# Tuning a nanobody against a DUF5659 protein

The target is a small DUF5659 domain-containing protein from a spirochete endosymbiont of *Olavius algarvensis*. The nanobody's site on it spans helical segments, strands and neighboring loops.

Target sequence: MEPIQTDSIQEHSIRTSDFYEAAYYLSEGIPPEEITCRHLNKNIICDFYFDPRQIGSHQFNYHSSQAIVNLLAFRRSYAEVLTCANQAKREYRKGQKSASYGE

Starting nanobody: QVQLQESGGGLVQAGGSLRLSCAASGHTDGIHAMGWFRQAPGKEREFVGAIYPSFGKPSYADSVKDRFTISRDNAKNTVYLEMNNLKPEDTAVYYCAALERRKGSLRINDLVVYWGQGTQVTVSS

All structures here are computer models, and every binding outcome is predicted from them rather than measured. Numbering is sequential along each chain, with no antibody scheme. Each variant is made from and compared with the parent, the best design so far.

## L99H, I108E and V113N

Computed binding goes down sharply. In the parent's CDR3 loop, L99 rests against target Q59, F60 and H63, I108 against target R15, and V113 against target H63 and S64. The variant has no reliable pose, plausibly because polar side chains replace that hydrophobic packing.

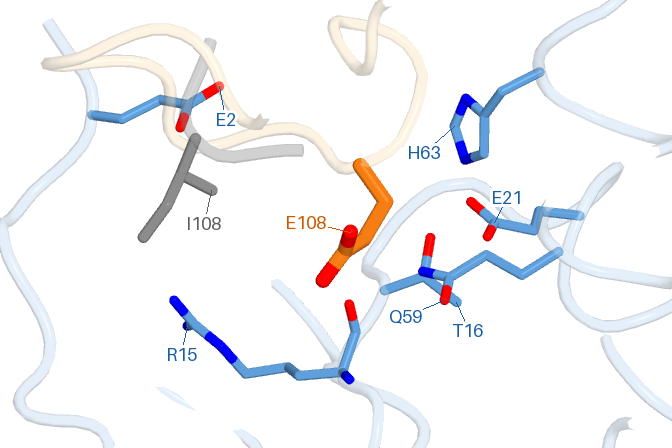
I108E laid onto the parent's pose, with the old side chain gray, the new one orange, and target residues including R15, T16 and E21 blue. Throughout, dashed lines are the polar contacts of just the one model drawn; the text goes by what most predictions agree on, which may be fewer bonds.

## Y52F and R107G

This variant scores below the parent. In CDR2, phenylalanine still touches target I14 and P52, but it loses tyrosine's contact with I55 and hydrogen bond to Q59. Binder position 107 has no stable contact before or after, so the missing hydroxyl is the likelier cause.

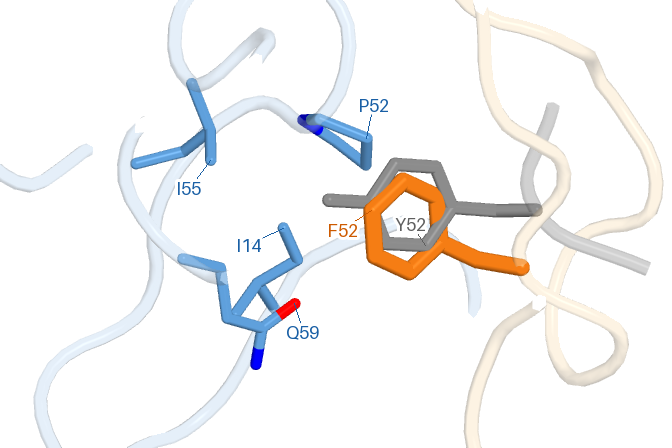
Y52F beside target I14, P52, I55 and Q59.

## H32K, L111N and V113A

The predicted loss is large. The parent's H32, in CDR1, hydrogen-bonds to target Q59, while its L111 and V113 flank target H63. The variant cannot be placed with confidence, perhaps because asparagine and alanine offer that helix less nonpolar surface.

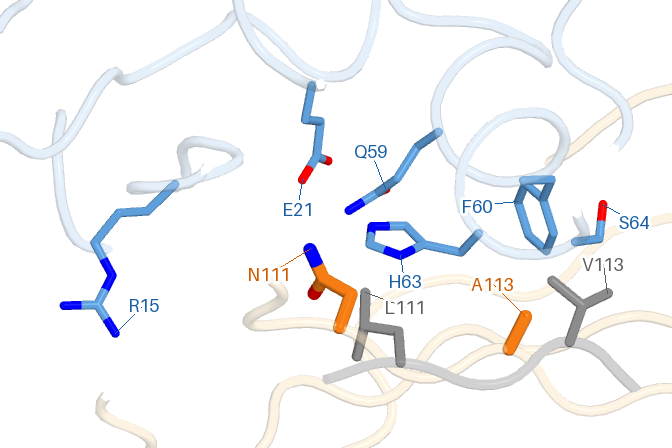
L111N and V113A with target Q59, F60, H63 and S64.

## P58T and S59N

Computed binding goes up, and both mutations carry forward. Binder N59 keeps serine's contact with target R53, reaches G56 and hydrogen-bonds to the P52 backbone. Its longer amide seems suited to this target loop. Binder T58 only grazes R53, though removing proline may let CDR2 settle: binder K57 gains a hydrogen bond to the backbone of target H12, and binder A50 meets target F60.

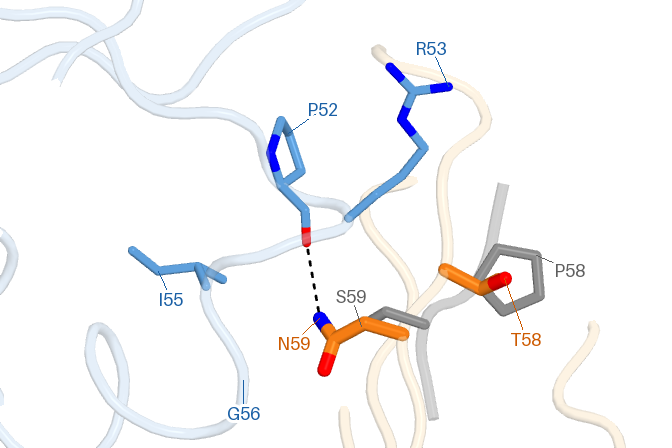
S59N and P58T near target P52, R53, I55 and G56.

## K57D, I108G and L111Y

This is a better predicted binder and becomes the parent. Binder D57 still lies against target P52 and R53. It gives up the bond to target H12 but removes a positive charge beside R53, probably relieving repulsion.

In CDR3, G108 hardly reaches target R15, but neighboring R107 now bonds to R15 through its own backbone, and binder L106 meets target L40. Binder Y111 keeps target H63 and loses Q59. No single mutation can take the credit.

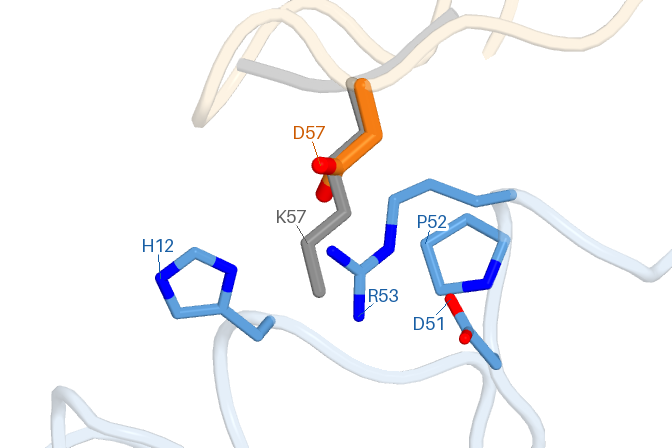
K57D with target H12, D51, P52 and R53.

## T58E, L99W and N109L

The variant scores far below the parent, and the model finds no dependable pose. Tryptophan may be too large for leucine's place against target Q59, F60 and H63. Leucine at binder position 109 cannot reproduce asparagine's side-chain hydrogen bonds to target T16 and S17. Binder T58 has little contact to lose.

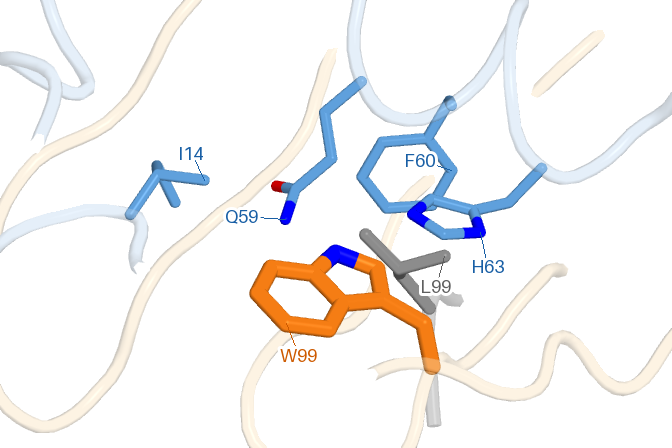
L99W among target I14, Q59, F60 and H63.

## H32T, P53L and G104S

These mutations bring a predicted gain and are all kept. None of the new side chains holds a steady contact, and binder H32's hydrogen bond to target Q59 disappears. Elsewhere, binder A50 and V113 come against target F60. The benefit may be indirect, but the contacts do not reveal which mutation supplies it.

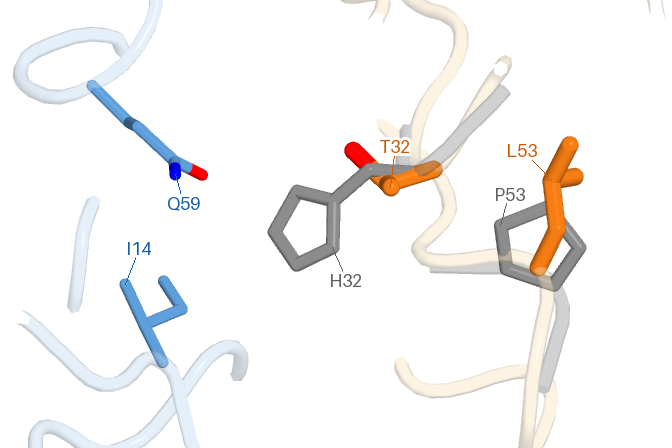
H32T and P53L with target I14 and Q59.

## G35D, A97M and V113G

Computed binding falls steeply. All three parent residues lie by target F60, though G35 only just reaches it. With no trustworthy pose, the explanation is tentative: aspartate puts charge near a nonpolar ring, methionine may crowd it, and glycine removes valine's packing.

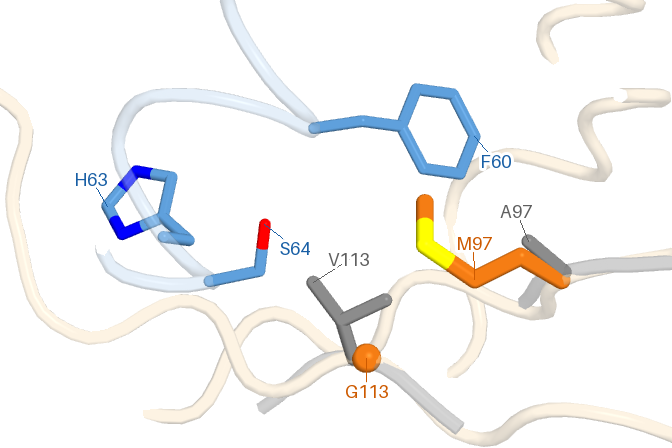
V113G and A97M laid onto the parent's pose, with target F60, H63 and S64.

## T58P and A98H

The result is a much poorer predicted binder. Histidine at binder position 98 only brushes target F60, as alanine does. With proline back at 58, neighboring D57 loses its contacts with target P52 and R53. Proline's restricted backbone may reshape CDR2, although histidine's bulk could also matter.

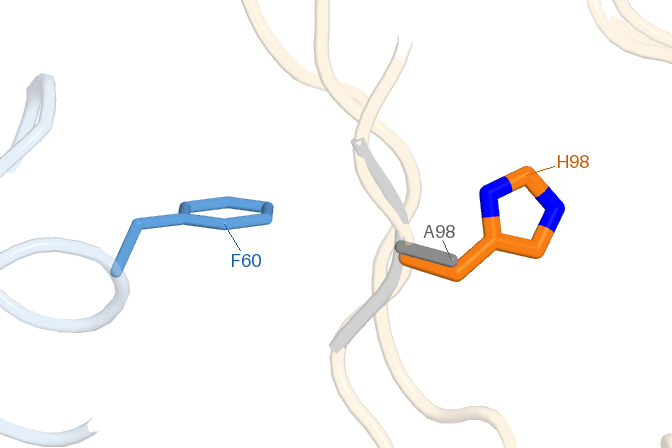
A98H near target F60.

## G108R, Y111H and V113D

A large predicted loss follows, with no convincing pose. Aspartate replaces the valine that covers target F60, H63 and S64, where burying a charge is probably costly. Binder R108 could also repel target R15, and binder H111 offers target H63 a smaller ring.

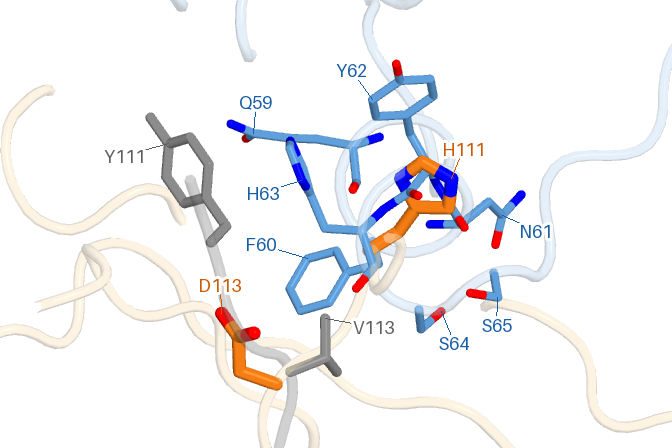
Y111H and V113D laid onto the parent's pose, along target Q59 to S65.

## Y52K and D57P

This pair scores far below the parent. Binder K52 touches target H12 and P52 but loses tyrosine's contacts with I14, I55 and Q59. A flexible, charged chain seems a poor substitute for that ring. Binder P57 preserves aspartate's contacts, while farther away binder N109 loses its hydrogen bonds to target S17.

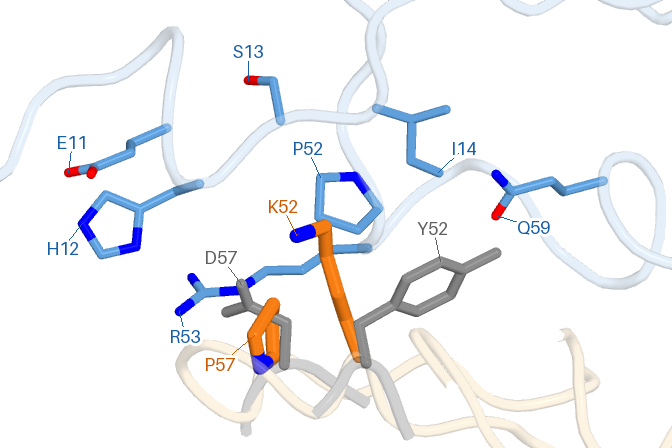
Y52K and D57P with target H12, I14, P52, R53 and Q59.

## A33R, Y52F and Y111W

Computed binding drops a long way. Binder R33 keeps target F60 and bonds to the G56 backbone, and binder W111 keeps target H63. However, hydrogen bonds vanish from binder position 52 to target Q59, from N59 to target G56 and from N109 to target S17. The added bulk may disturb the fit, compounding the loss of the hydroxyl.

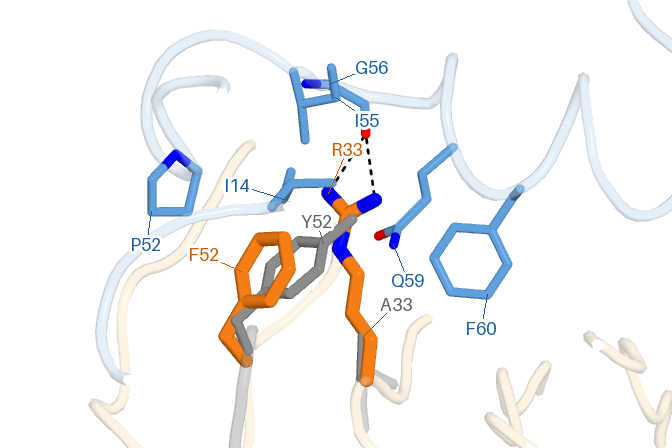
Y52F and A33R with target I14, P52, I55, G56, Q59 and F60.

## Y52M, D57G and A97L

This variant is a far poorer predicted binder. Its M52 only skims target I14, P52 and Q59, and its G57 lets go of target P52 and R53. Binder L97 still meets target F60, but the pose shifts and the framework loses contacts with target G56 and S57. A looser CDR2 is one plausible cause.

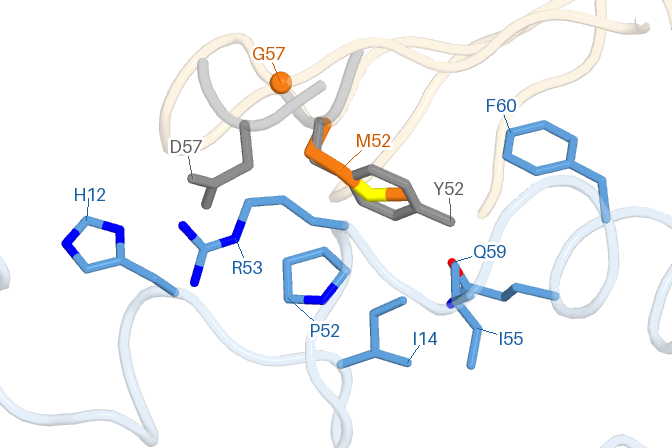
Y52M and D57G near target I14, P52, R53, I55 and Q59.

## Y52V, L99G and Y111R

The predicted loss is severe, and the pose is uncertain. Valine lacks tyrosine's reach and its hydroxyl for target Q59, glycine leaves no side chain against target F60, and arginine brings charge to the contact with target H63. Any of these could contribute.

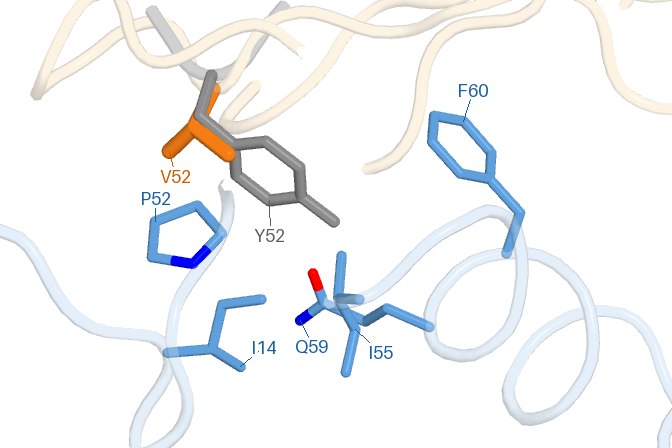
Y52V laid onto the parent's pose, with target I14, P52, I55, Q59 and F60.

## A50P, Y52D and Y111V

Computed binding goes far down. Binder P50 touches target S57 and F60, and V111 still reaches target H63, but binder D52 keeps none of tyrosine's contacts and the pose moves. A short, charged side chain probably suits the nonpolar patch of target I14, P52 and I55 poorly.

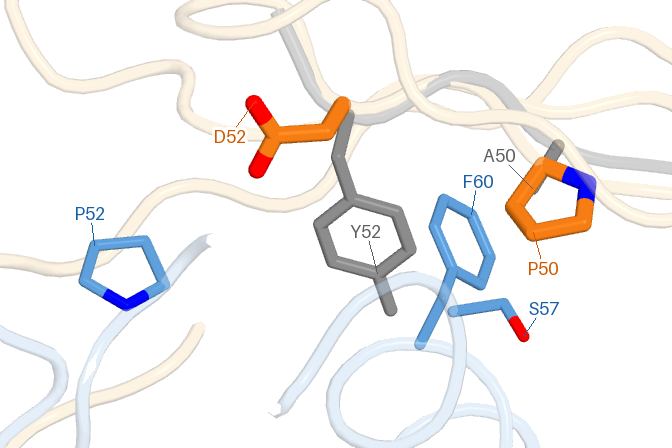
Y52D and A50P with target P52, S57 and F60, the parent laid onto the new pose.

## N59S, N109E and V113A

The variant scores far below its parent. Binder S59 keeps the backbone bond to target G56 but loses the one to P52. Binder E109 trades hydrogen bonds with target T16 and S17 for a salt bridge to R15. Binder A113 leaves target F60 and scarcely reaches H63 and S64. The new charge pair apparently cannot cover these losses.

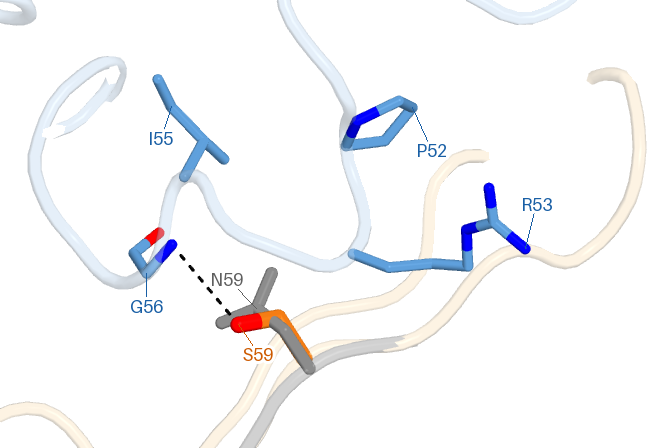
N59S beside target P52, R53, I55 and G56.

## D57Y, N59A and N109Y

These mutations give a large predicted loss. Binder Y109 hydrogen-bonds to target D47 and the backbone of T16 and S17, and binder Y57 retains aspartate's contacts. But alanine cannot make N59's bonds to the target backbone, and binder Y52 loses target I55 and Q59. The damage in CDR2 seems to outweigh the new CDR3 contacts.

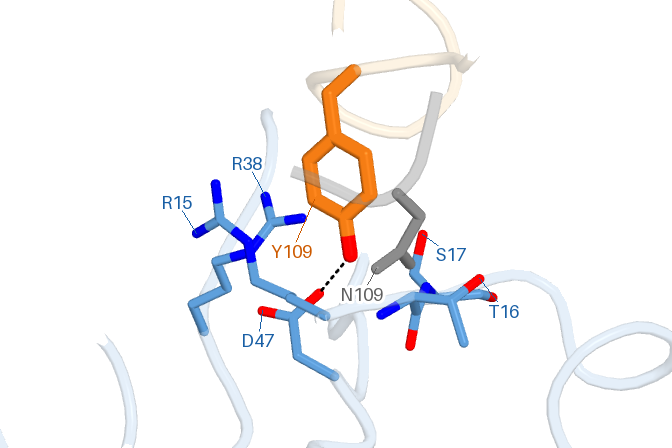
N109Y with target R15, T16, S17, R38 and D47, the parent laid onto the new pose.

## G35H and G108Q

Computed binding is about unchanged, so the parent stays. Binder Q108 hydrogen-bonds to target T16, S17 and E21. Binder H35 and W115 meet target F60, while binder A33, A50 and L99 lose it. The gains and losses may simply cancel.

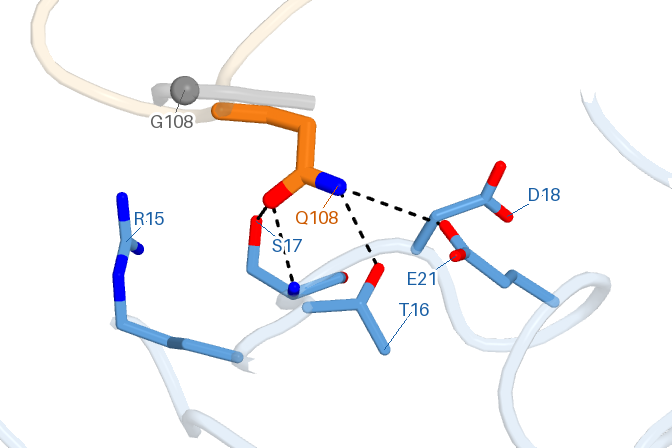
G108Q with target R15, T16, S17, D18 and E21.

## The final design

The best design carries H32T, P53L, K57D, P58T, S59N, G104S, I108G and L111Y. It is a far better predicted binder than the starting nanobody, and its interface is modeled with confidence.

Final sequence: QVQLQESGGGLVQAGGSLRLSCAASGHTDGITAMGWFRQAPGKEREFVGAIYLSFGDTNYADSVKDRFTISRDNAKNTVYLEMNNLKPEDTAVYYCAALERRKSSLRGNDYVVYWGQGTQVTVSS

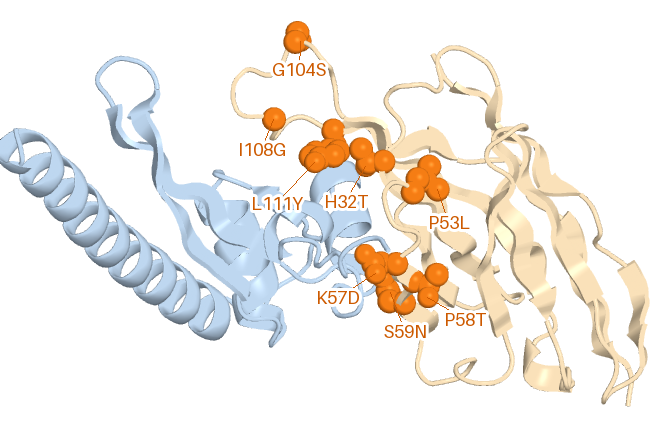
The final complex, with the target pale blue, the binder pale orange and side chains that differ from the start as orange spheres.

## What this target wants

Because the mutations come in groups, preferences at single positions are inferences. Around target F60 and H63, the predictions favor a close hydrophobic fit: small binder A33, A50 and A97, aliphatic L99 and V113, and aromatic F37 and Y111, with framework F47 alongside on target G56 and S57.

In CDR2, they favor tyrosine at 52, with its ring on target I14, P52 and I55 and its hydroxyl to Q59. Every variant that replaces it scores lower. They also favor asparagine at binder 59 to bond with the backbone of target P52 and G56, and aspartate over lysine at binder 57, beside target R53. In CDR3, they favor the short amide of N109 for target T16 and S17.

The predictions argue against charge or much extra bulk around target F60, smaller or polar residues at binder 99 and 113, and proline at binder 58. New hydrogen bonds or salt bridges bring no predicted gain when the contacts that carry this interface are lost along the way.